The target is an Arm DNA-binding domain-containing protein from Muribaculaceae.

Target sequence: MKKNTFKVLFYLRGNHVNKDGTSAIMIRISIDGEIEQLTSKLYVDPKVWDTKRGRANGRSAKILELNGRLQDIDVSNI

Starting antibody Fv, with each chain numbered sequentially: VH: QVQLLESGAVLARPGTSVKISCKASGFLLIVSVMHWVKQRPGQGLEWIGGNNIRNGKTMYDPKFQGRVTITADTSTSTVFMELSSLRSEDTAVYYCARRLGGLLEYWGQGTLVTVSS VL: DIQMTQSPSSLSASVGDRVTITCKASQDISNRLSWYQQKPEKAPKSLIYYGDLLEDGVPSRFSGSGSGTDYTLTISSLQPEDFATYYCLQGYSTPWTFGGGTKVEIK

Backbone model:
Amino acid sequence: MKKNTFKVLFYLRGNHVNKDGTSAIMIRISIDGEIEQLTSKLYVDPKVWDTKRGRANGRSAKILELNGRLQDIDVSNI
Amino acid sequence: QVQLLESGAVLARPGTSVKISCKASGFLLIVSVMHWVKQRPGQGLEWIGGNNIRNGKTMYDPKFQGRVTITADTSTSTVFMELSSLRSEDTAVYYCARRLGGLLEYWGQGTLVTVSS
Amino acid sequence: DIQMTQSPSSLSASVGDRVTITCKASQDISNRLSWYQQKPEKAPKSLIYYGDLLEDGVPSRFSGSGSGTDYTLTISSLQPEDFATYYCLQGYSTPWTFGGGTKVEIK
């Protein structure tokens, strides 16, 4: 039976920017209508965030490390 | 609030099996990866293995392969670890933990298993 | 398997001292290193993840550094509540492996 839907979305906490100019990256996980939202414990400058990809744009060491950490979370399924 | 509540202490005889439970609250177990860690009295931490609950994939340290089974029941939000063919070096505290990437973020309180003749 | 060599195994220090604990991996673990504090009769508590990121609620006197194979936990000014055993963990490759632990005792 292949009716499972599983999705992971990384997104920024809406309208909340920390004093240092960063936003918390949140995780929305859904499987067959069940939804959990939790923090990734990671932060990003919202100006470099790509909402469609759920990743930061850029090639700096900081950006590559951030996206790598998000990828670790994604493949581990939390 | 995330909580992991483990079952109570166990006294077992050599050669028997034990099954420990870890009840999760405050998060969805079905989307989680749960790990187990052993600590012998006065000793360090030792990773046993884990279970990706969503896809049922398990992983075990080879030192425990064949004697340990990690399972889950999502309807009761509970993870189990069963250890068979118990021996004296299995006397330890066993912790469950929730994985976030490369981190064991939340830990159960531990279950003492005592193996004695 | 990746071996984690943690040193020292124990140390004695006074309140206010700077304490440094190291973990060396047998191969590059790409900052997939976390640090845990454990007090007697208690479960471990996560302190630092990805080598240098502090968990929420962890005092800023704790810091992590390092990359590749060499990682360091530093307590800049030891407080009475910091006397505990500390463990590193590599989460790069299964089986995951802990360092042997460092017991920090009051002098």

Nothing here is measured in a laboratory: every structure and every effect is a computational prediction.

## Design 1: heavy Arg99Glu

Heavy Arg99, in CDR-H3, only grazes target Ser76. The Arg99Glu variant is predicted to be an improved binder and becomes the baseline. The glutamate itself just brushes target Ser76 and Ile78, but heavy His35 and Asn52 now pack against that isoleucine. Heavy Arg54 trades contact with target Ile31 for a hydrogen bond to the target's Ile73 backbone, while heavy Leu100 leaves target Lys41. The benefit therefore seems indirect.

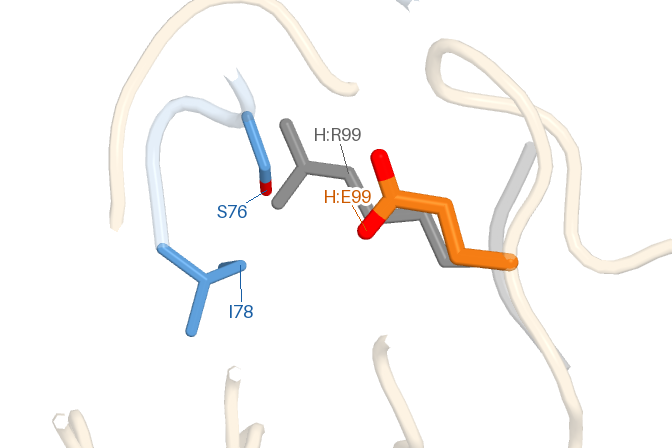
Heavy Arg99Glu beside target Ser76 and Ile78, with the old side chain gray, the new one orange and the target's residues blue. The close-ups each come from a single predicted structure, whose polar contacts are dashed; the text follows the consensus of the predictions, so the two can differ.

## Design 2: heavy Arg54Leu

Heavy Arg54, in CDR-H2, rests on target Phe6 and hydrogen-bonds to the backbone of target Ile73. Under Arg54Leu, predicted affinity falls steeply, and the baseline stands. No reliable binding pose emerges. Leucine offers a nonpolar surface but no side-chain hydrogen-bond donor, which may explain the loss.

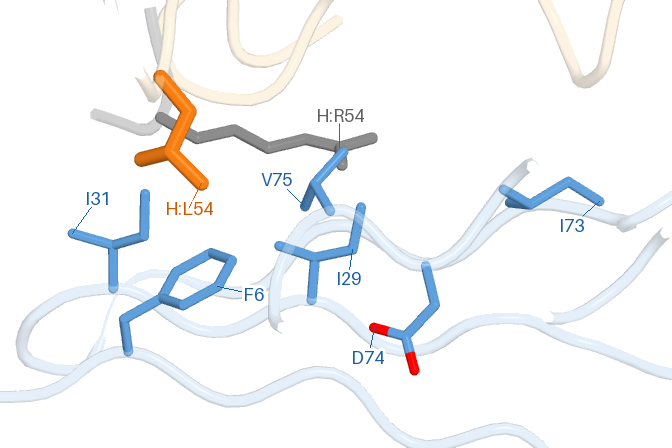
Heavy Arg54Leu with target Phe6, Ile73 and Asp74.

## Design 3: heavy Glu105Val

Consider Glu105Val, which replaces a heavy CDR-H3 residue that lies against target Lys41 and forms a salt bridge with it. The substitution badly hurts predicted binding and is dropped. The complex cannot be modelled with confidence, plausibly because valine offers the lysine no countercharge.

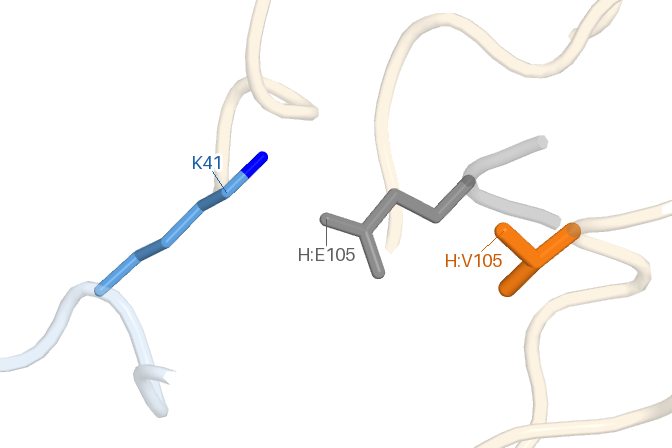
Heavy Glu105Val with target Lys41.

## Design 4: heavy Asn52His and Leu100Tyr

Heavy Asn52, in CDR-H2, contacts target Ile78 and hydrogen-bonds to its backbone; heavy Leu100, in CDR-H3, packs against target Leu38 and Ile73. The Asn52His, Leu100Tyr variant is predicted to be a severely compromised binder and is set aside. Its pose is uncertain. Either larger side chain might crowd the interface, but their effects cannot be separated.

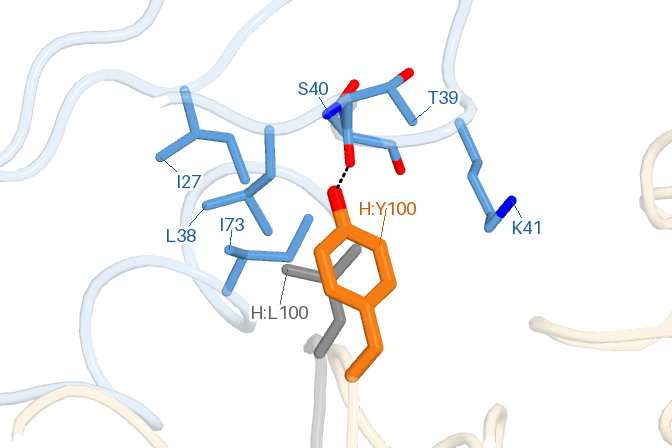
Heavy Leu100Tyr with target Leu38, Lys41 and Ile73.

## Design 5: heavy Glu99Leu

Heavy Glu99 makes only glancing contact with target Ser76 and Ile78. Under Glu99Leu, expected affinity drops sharply, so glutamate stays. There is no dependable pose to inspect. Since both arginine and glutamate support a defined complex, this position may need a polar side chain, though its sparse contacts do not explain so large an effect.

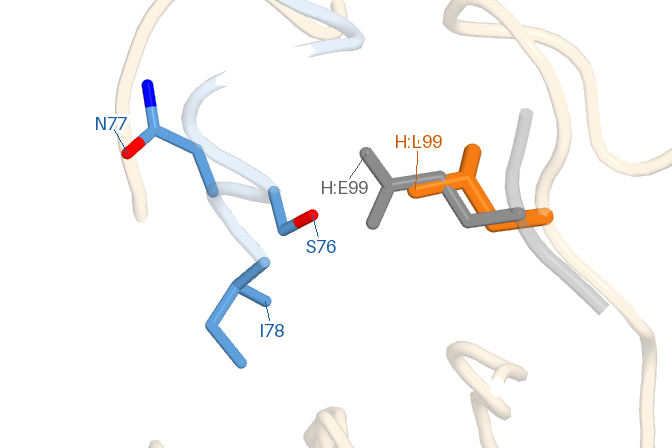
Heavy Glu99Leu with target Ser76, Asn77 and Ile78.

## Design 6: heavy Phe27Lys

Take Phe27Lys, in heavy CDR-H1, where the phenylalanine just reaches target Glu36. It hurts modelled binding and is not kept. The lysine forms a salt bridge with target Glu34, but neighbouring heavy Leu28 loses its packing against target Glu34 and Ile35 and its backbone hydrogen bond to target Glu36. The aromatic ring probably helps hold the loop against this target strand, a role the new ion pair does not replace.

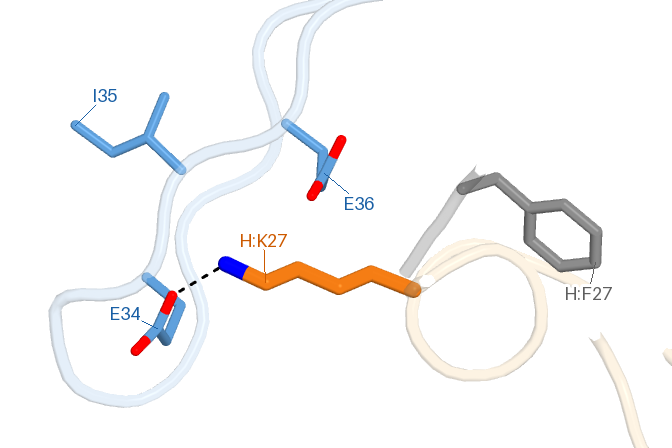
Heavy Phe27Lys with target Glu34, Ile35 and Glu36.

## Design 7: heavy Gly102Tyr

Heavy Gly102, in CDR-H3, has no consistent contact with the target. In prediction, the Gly102Tyr variant binds about as well as the baseline, which remains unchanged. The tyrosine skims target Asp72, heavy Glu99 gains a hydrogen bond to target Ser76, and heavy Leu100 returns to target Lys41. The cost of accommodating a large ring may offset these gains.

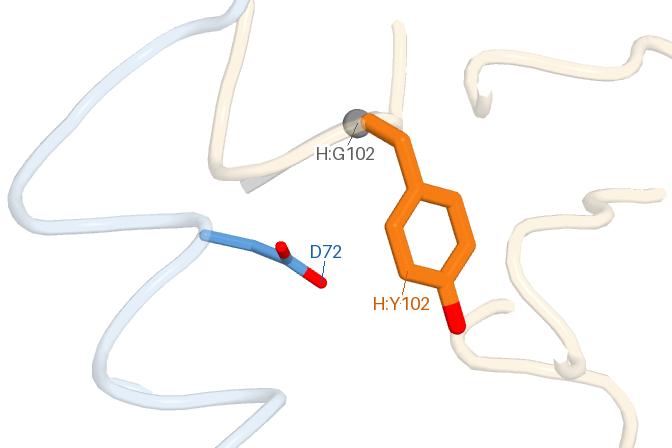
Heavy Gly102Tyr with target Asp72.

## Design 8: light Thr94Tyr

Light Thr94, in CDR-L3, sits at the limit of contact with target Asn77 and Ile78. Under Thr94Tyr, computed affinity moves downward, and threonine is retained. The tyrosine packs against both residues, and heavy Lys57 also reaches target Ile78. However, heavy Val33 and His35 lose that isoleucine, and heavy Leu28 loses target Ile35. The ring appears to gain its contacts by disturbing better ones.

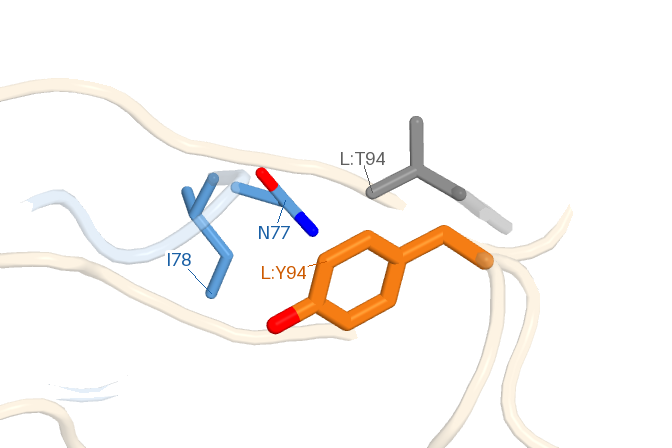
Light Thr94Tyr with target Asn77 and Ile78.

## Design 9: light Tyr50Gln

Turn to Tyr50Gln, in light CDR-L2. The tyrosine lies against target Leu42 and Arg69, with a backbone hydrogen bond to the latter. Replacing it weakens predicted binding, so the baseline holds. Glutamine adds a hydrogen bond to the backbone of target Arg69, but heavy Arg54 and light Tyr49 lose their bonds to the target backbone, and heavy Leu100 parts from target Ile73. The aromatic side chain may help seat both chains.

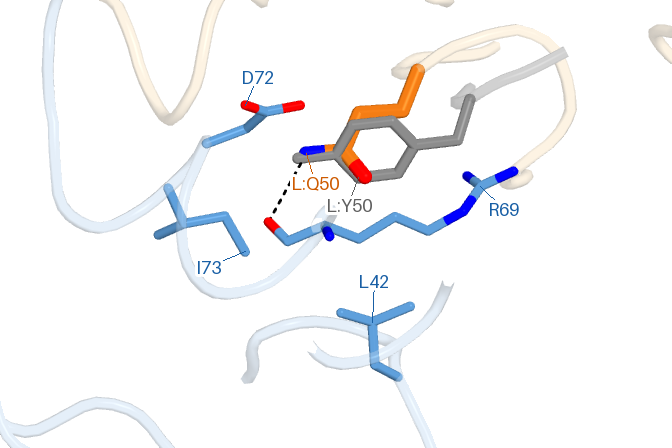
Light Tyr50Gln with target Leu42, Arg69, Asp72 and Ile73.

## Design 10: heavy Arg98Leu

Heavy Arg98, at the base of CDR-H3, forms a salt bridge with target Glu36. The Arg98Leu variant is modelled as a far poorer binder and is discarded. No trustworthy arrangement of the complex is found. Leucine cannot pair with the carboxylate, suggesting that this salt bridge is an anchor.

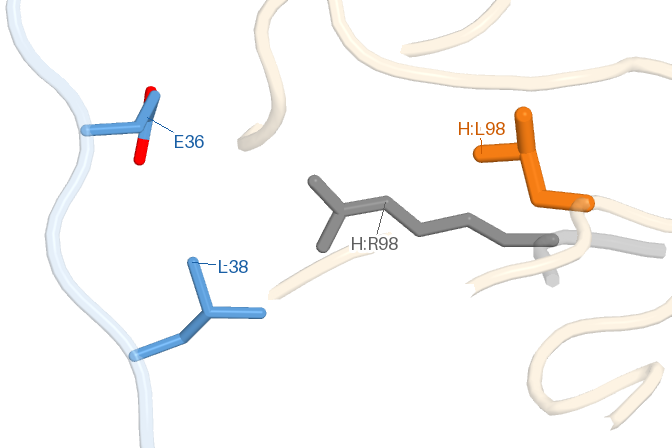
Heavy Arg98Leu with target Glu36 and Leu38.

## Design 11: heavy Gly102Ala

Alanine adds one methyl group at heavy Gly102, which makes no stable target contact. Under Gly102Ala, predicted affinity rises sharply, and the substitution joins heavy Arg99Glu in the baseline.

The alanine only brushes target Asp72. As with tyrosine here, heavy Glu99 bonds to target Ser76 and heavy Leu100 meets target Lys41, so those gains alone cannot explain the result. This time light Tyr50 also gains a hydrogen bond to target Asp72, giving up target Leu42 and its backbone bond to target Arg69. A methyl group may steady the flexible loop without the crowding of a ring.

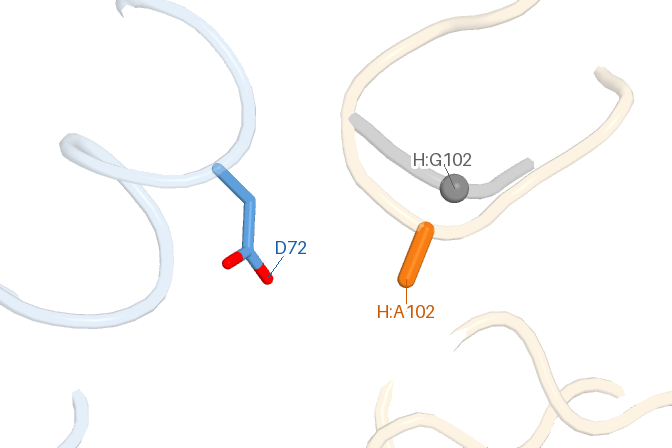
Heavy Gly102Ala with target Asp72.

## Design 12: heavy Arg54Asn

Consider heavy Arg54Asn, a short polar replacement for the arginine that spans target Phe6 and the target's Ile73 backbone. It greatly harms expected binding and is rejected. Asparagine keeps the phenylalanine contact but not the hydrogen bond; heavy Leu28 also loses target Glu34 and Ile35, and heavy Trp47 loses target Ile78. Together with the leucine result, this suggests that the position needs both reach and a hydrogen-bond donor.

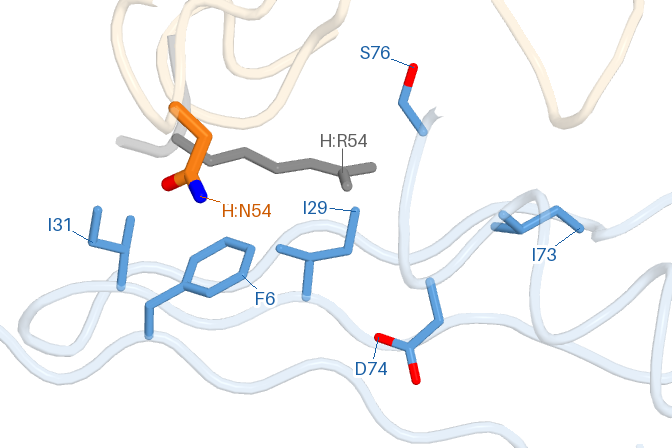
Heavy Arg54Asn with target Phe6, Ile73 and Asp74.

## Design 13: heavy Leu100Phe and Glu105Asp

Heavy Leu100 contacts target Lys41 and Ile73, and heavy Glu105 pairs with the same lysine. The Leu100Phe, Glu105Asp variant is predicted to be a compromised binder, and neither substitution is kept. Phenylalanine spreads across target Ile27, Leu38, Ser40 and Ile73, but aspartate makes no lasting contact, and the salt bridge from heavy Arg98 to target Glu36 disappears. The acid may be too short, the ring too bulky, or both.

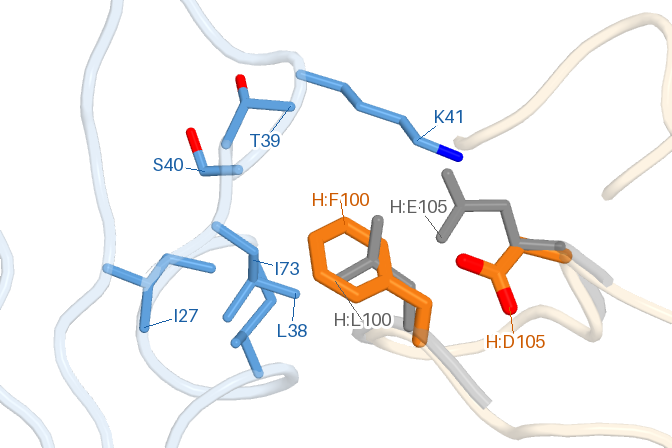
Heavy Leu100Phe and Glu105Asp with target Ile27, Leu38, Ser40, Lys41 and Ile73.

## Design 14: heavy Ile30Asp and light Tyr92Ala

Heavy Ile30, in CDR-H1, rests against target Ile31; light Tyr92, in CDR-L3, hydrogen-bonds through its backbone to target Asn77. Under Ile30Asp with Tyr92Ala, modelled affinity declines, and the baseline is unchanged. Alanine preserves the backbone bond, whereas aspartate scarcely reaches target Ile31. Lost packing and repulsion from nearby target Glu34 are plausible causes, although removing the tyrosine may also contribute.

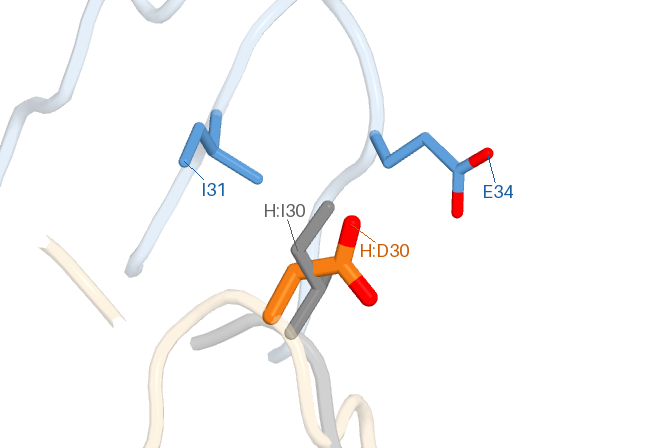
Heavy Ile30Asp with target Ile31 and Glu34.

## Design 15: heavy Arg54Trp and light Tyr49Asp

Take heavy Arg54Trp together with light Tyr49Asp. The arginine engages target Phe6 and Ile73, while the tyrosine, a framework residue, lies against target Lys41 and hydrogen-bonds to its backbone. The pair severely damages predicted binding and is dropped. The pose is unresolved. Each substitution removes a side chain that bonds to the target backbone, so either could be responsible.

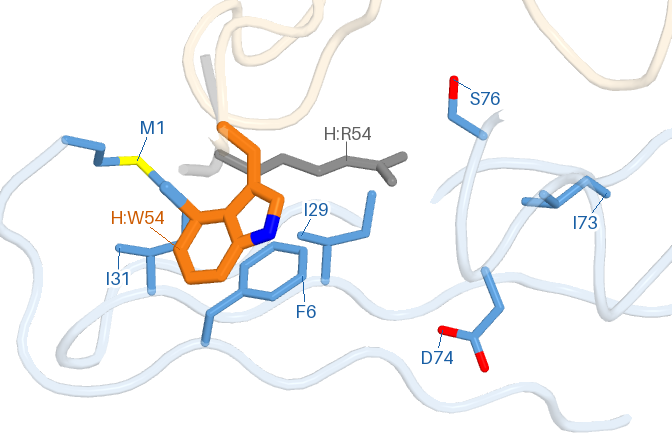
Heavy Arg54Trp with target Phe6, Ile73 and Asp74.

## Design 16: heavy Ile30Lys and light Asp52Ser

Heavy Ile30 packs against target Ile31, while light Asp52, in CDR-L2, has no persistent target contact in the baseline. The Ile30Lys, Asp52Ser variant is computed to be an improved binder, and both substitutions are carried forward. Lysine keeps the contact with target Ile31 and adds packing and a salt bridge with target Glu34. Heavy Arg54 gains a hydrogen bond to the backbone of target Asp74. Lysine's hydrocarbon stem and charged tip seem well matched to this patch, though the serine, itself without steady contact, could help indirectly.

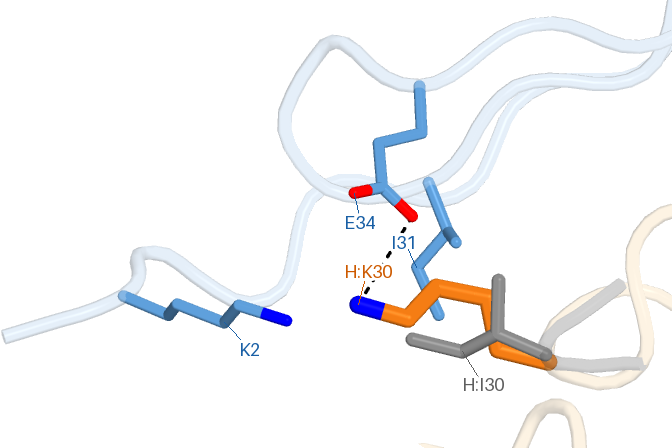
Heavy Ile30Lys with target Lys2, Ile31 and Glu34.

## Design 17: heavy Val31Ile

Heavy Val31, in CDR-H1, nestles against target Ile29, Ser30, Ile31 and Glu36. Under Val31Ile, predicted affinity moves downward, so valine stays. Isoleucine keeps these contacts except the one with target Ser30. The site is probably already filled, leaving little room for another carbon.

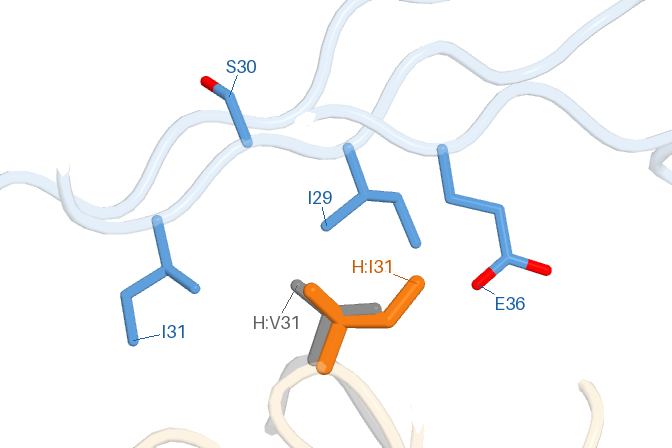
Heavy Val31Ile with target Ile29, Ser30, Ile31 and Glu36.

## The resulting design

The best design overall is design 16, which carries heavy Ile30Lys, Arg99Glu and Gly102Ala with light Asp52Ser. It is predicted to bind far better than the starting antibody, and its interface is modelled with confidence.

Final sequence: VH: QVQLLESGAVLARPGTSVKISCKASGFLLKVSVMHWVKQRPGQGLEWIGGNNIRNGKTMYDPKFQGRVTITADTSTSTVFMELSSLRSEDTAVYYCARELGALLEYWGQGTLVTVSS VL: DIQMTQSPSSLSASVGDRVTITCKASQDISNRLSWYQQKPEKAPKSLIYYGSLLEDGVPSRFSGSGSGTDYTLTISSLQPEDFATYYCLQGYSTPWTFGGGTKVEIK

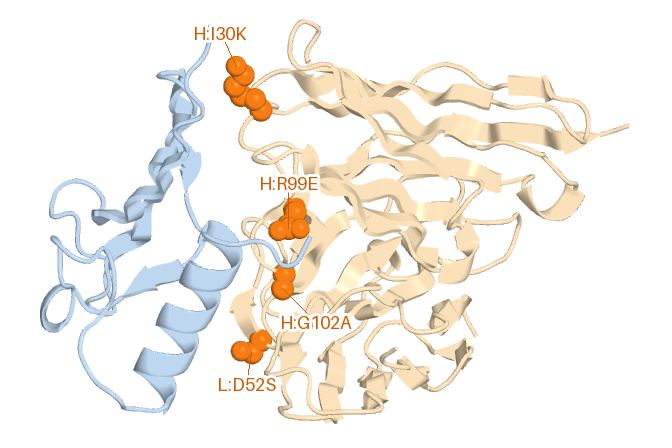
The whole final complex, with the target pale blue, the binder pale orange and the side chains that differ from the start as orange spheres.

## What the target wants

The predictions favor long, complementary side chains opposite the target's charges: heavy Arg98 for target Glu36, heavy Glu105 and light Glu55 for target Lys41, light Arg32 for target Asp72, and probably heavy Lys30 for target Glu34. They also favor arginine at heavy 54 to reach the target backbone, glutamate at heavy 99 beside target Ser76, and tyrosines at light 49 and 50 to bond with target Lys41 and Asp72.

For packing, they favor a close fit of modest side chains: heavy Leu28 and Val31 along the target's strands, heavy Leu100 against target Ile73, and alanine at heavy 102. Heavy Val33, His35, Trp47, Asn52 and Met59 surround target Ile78, while light CDR-L3 holds target Asn77.

They disfavor aliphatic replacements at heavy 54, 98, 99 and 105, loss of the rings at heavy 27 and light 50, and extra bulk at heavy 31 or light 94. A new local contact tends not to improve predicted binding when it displaces established contacts elsewhere.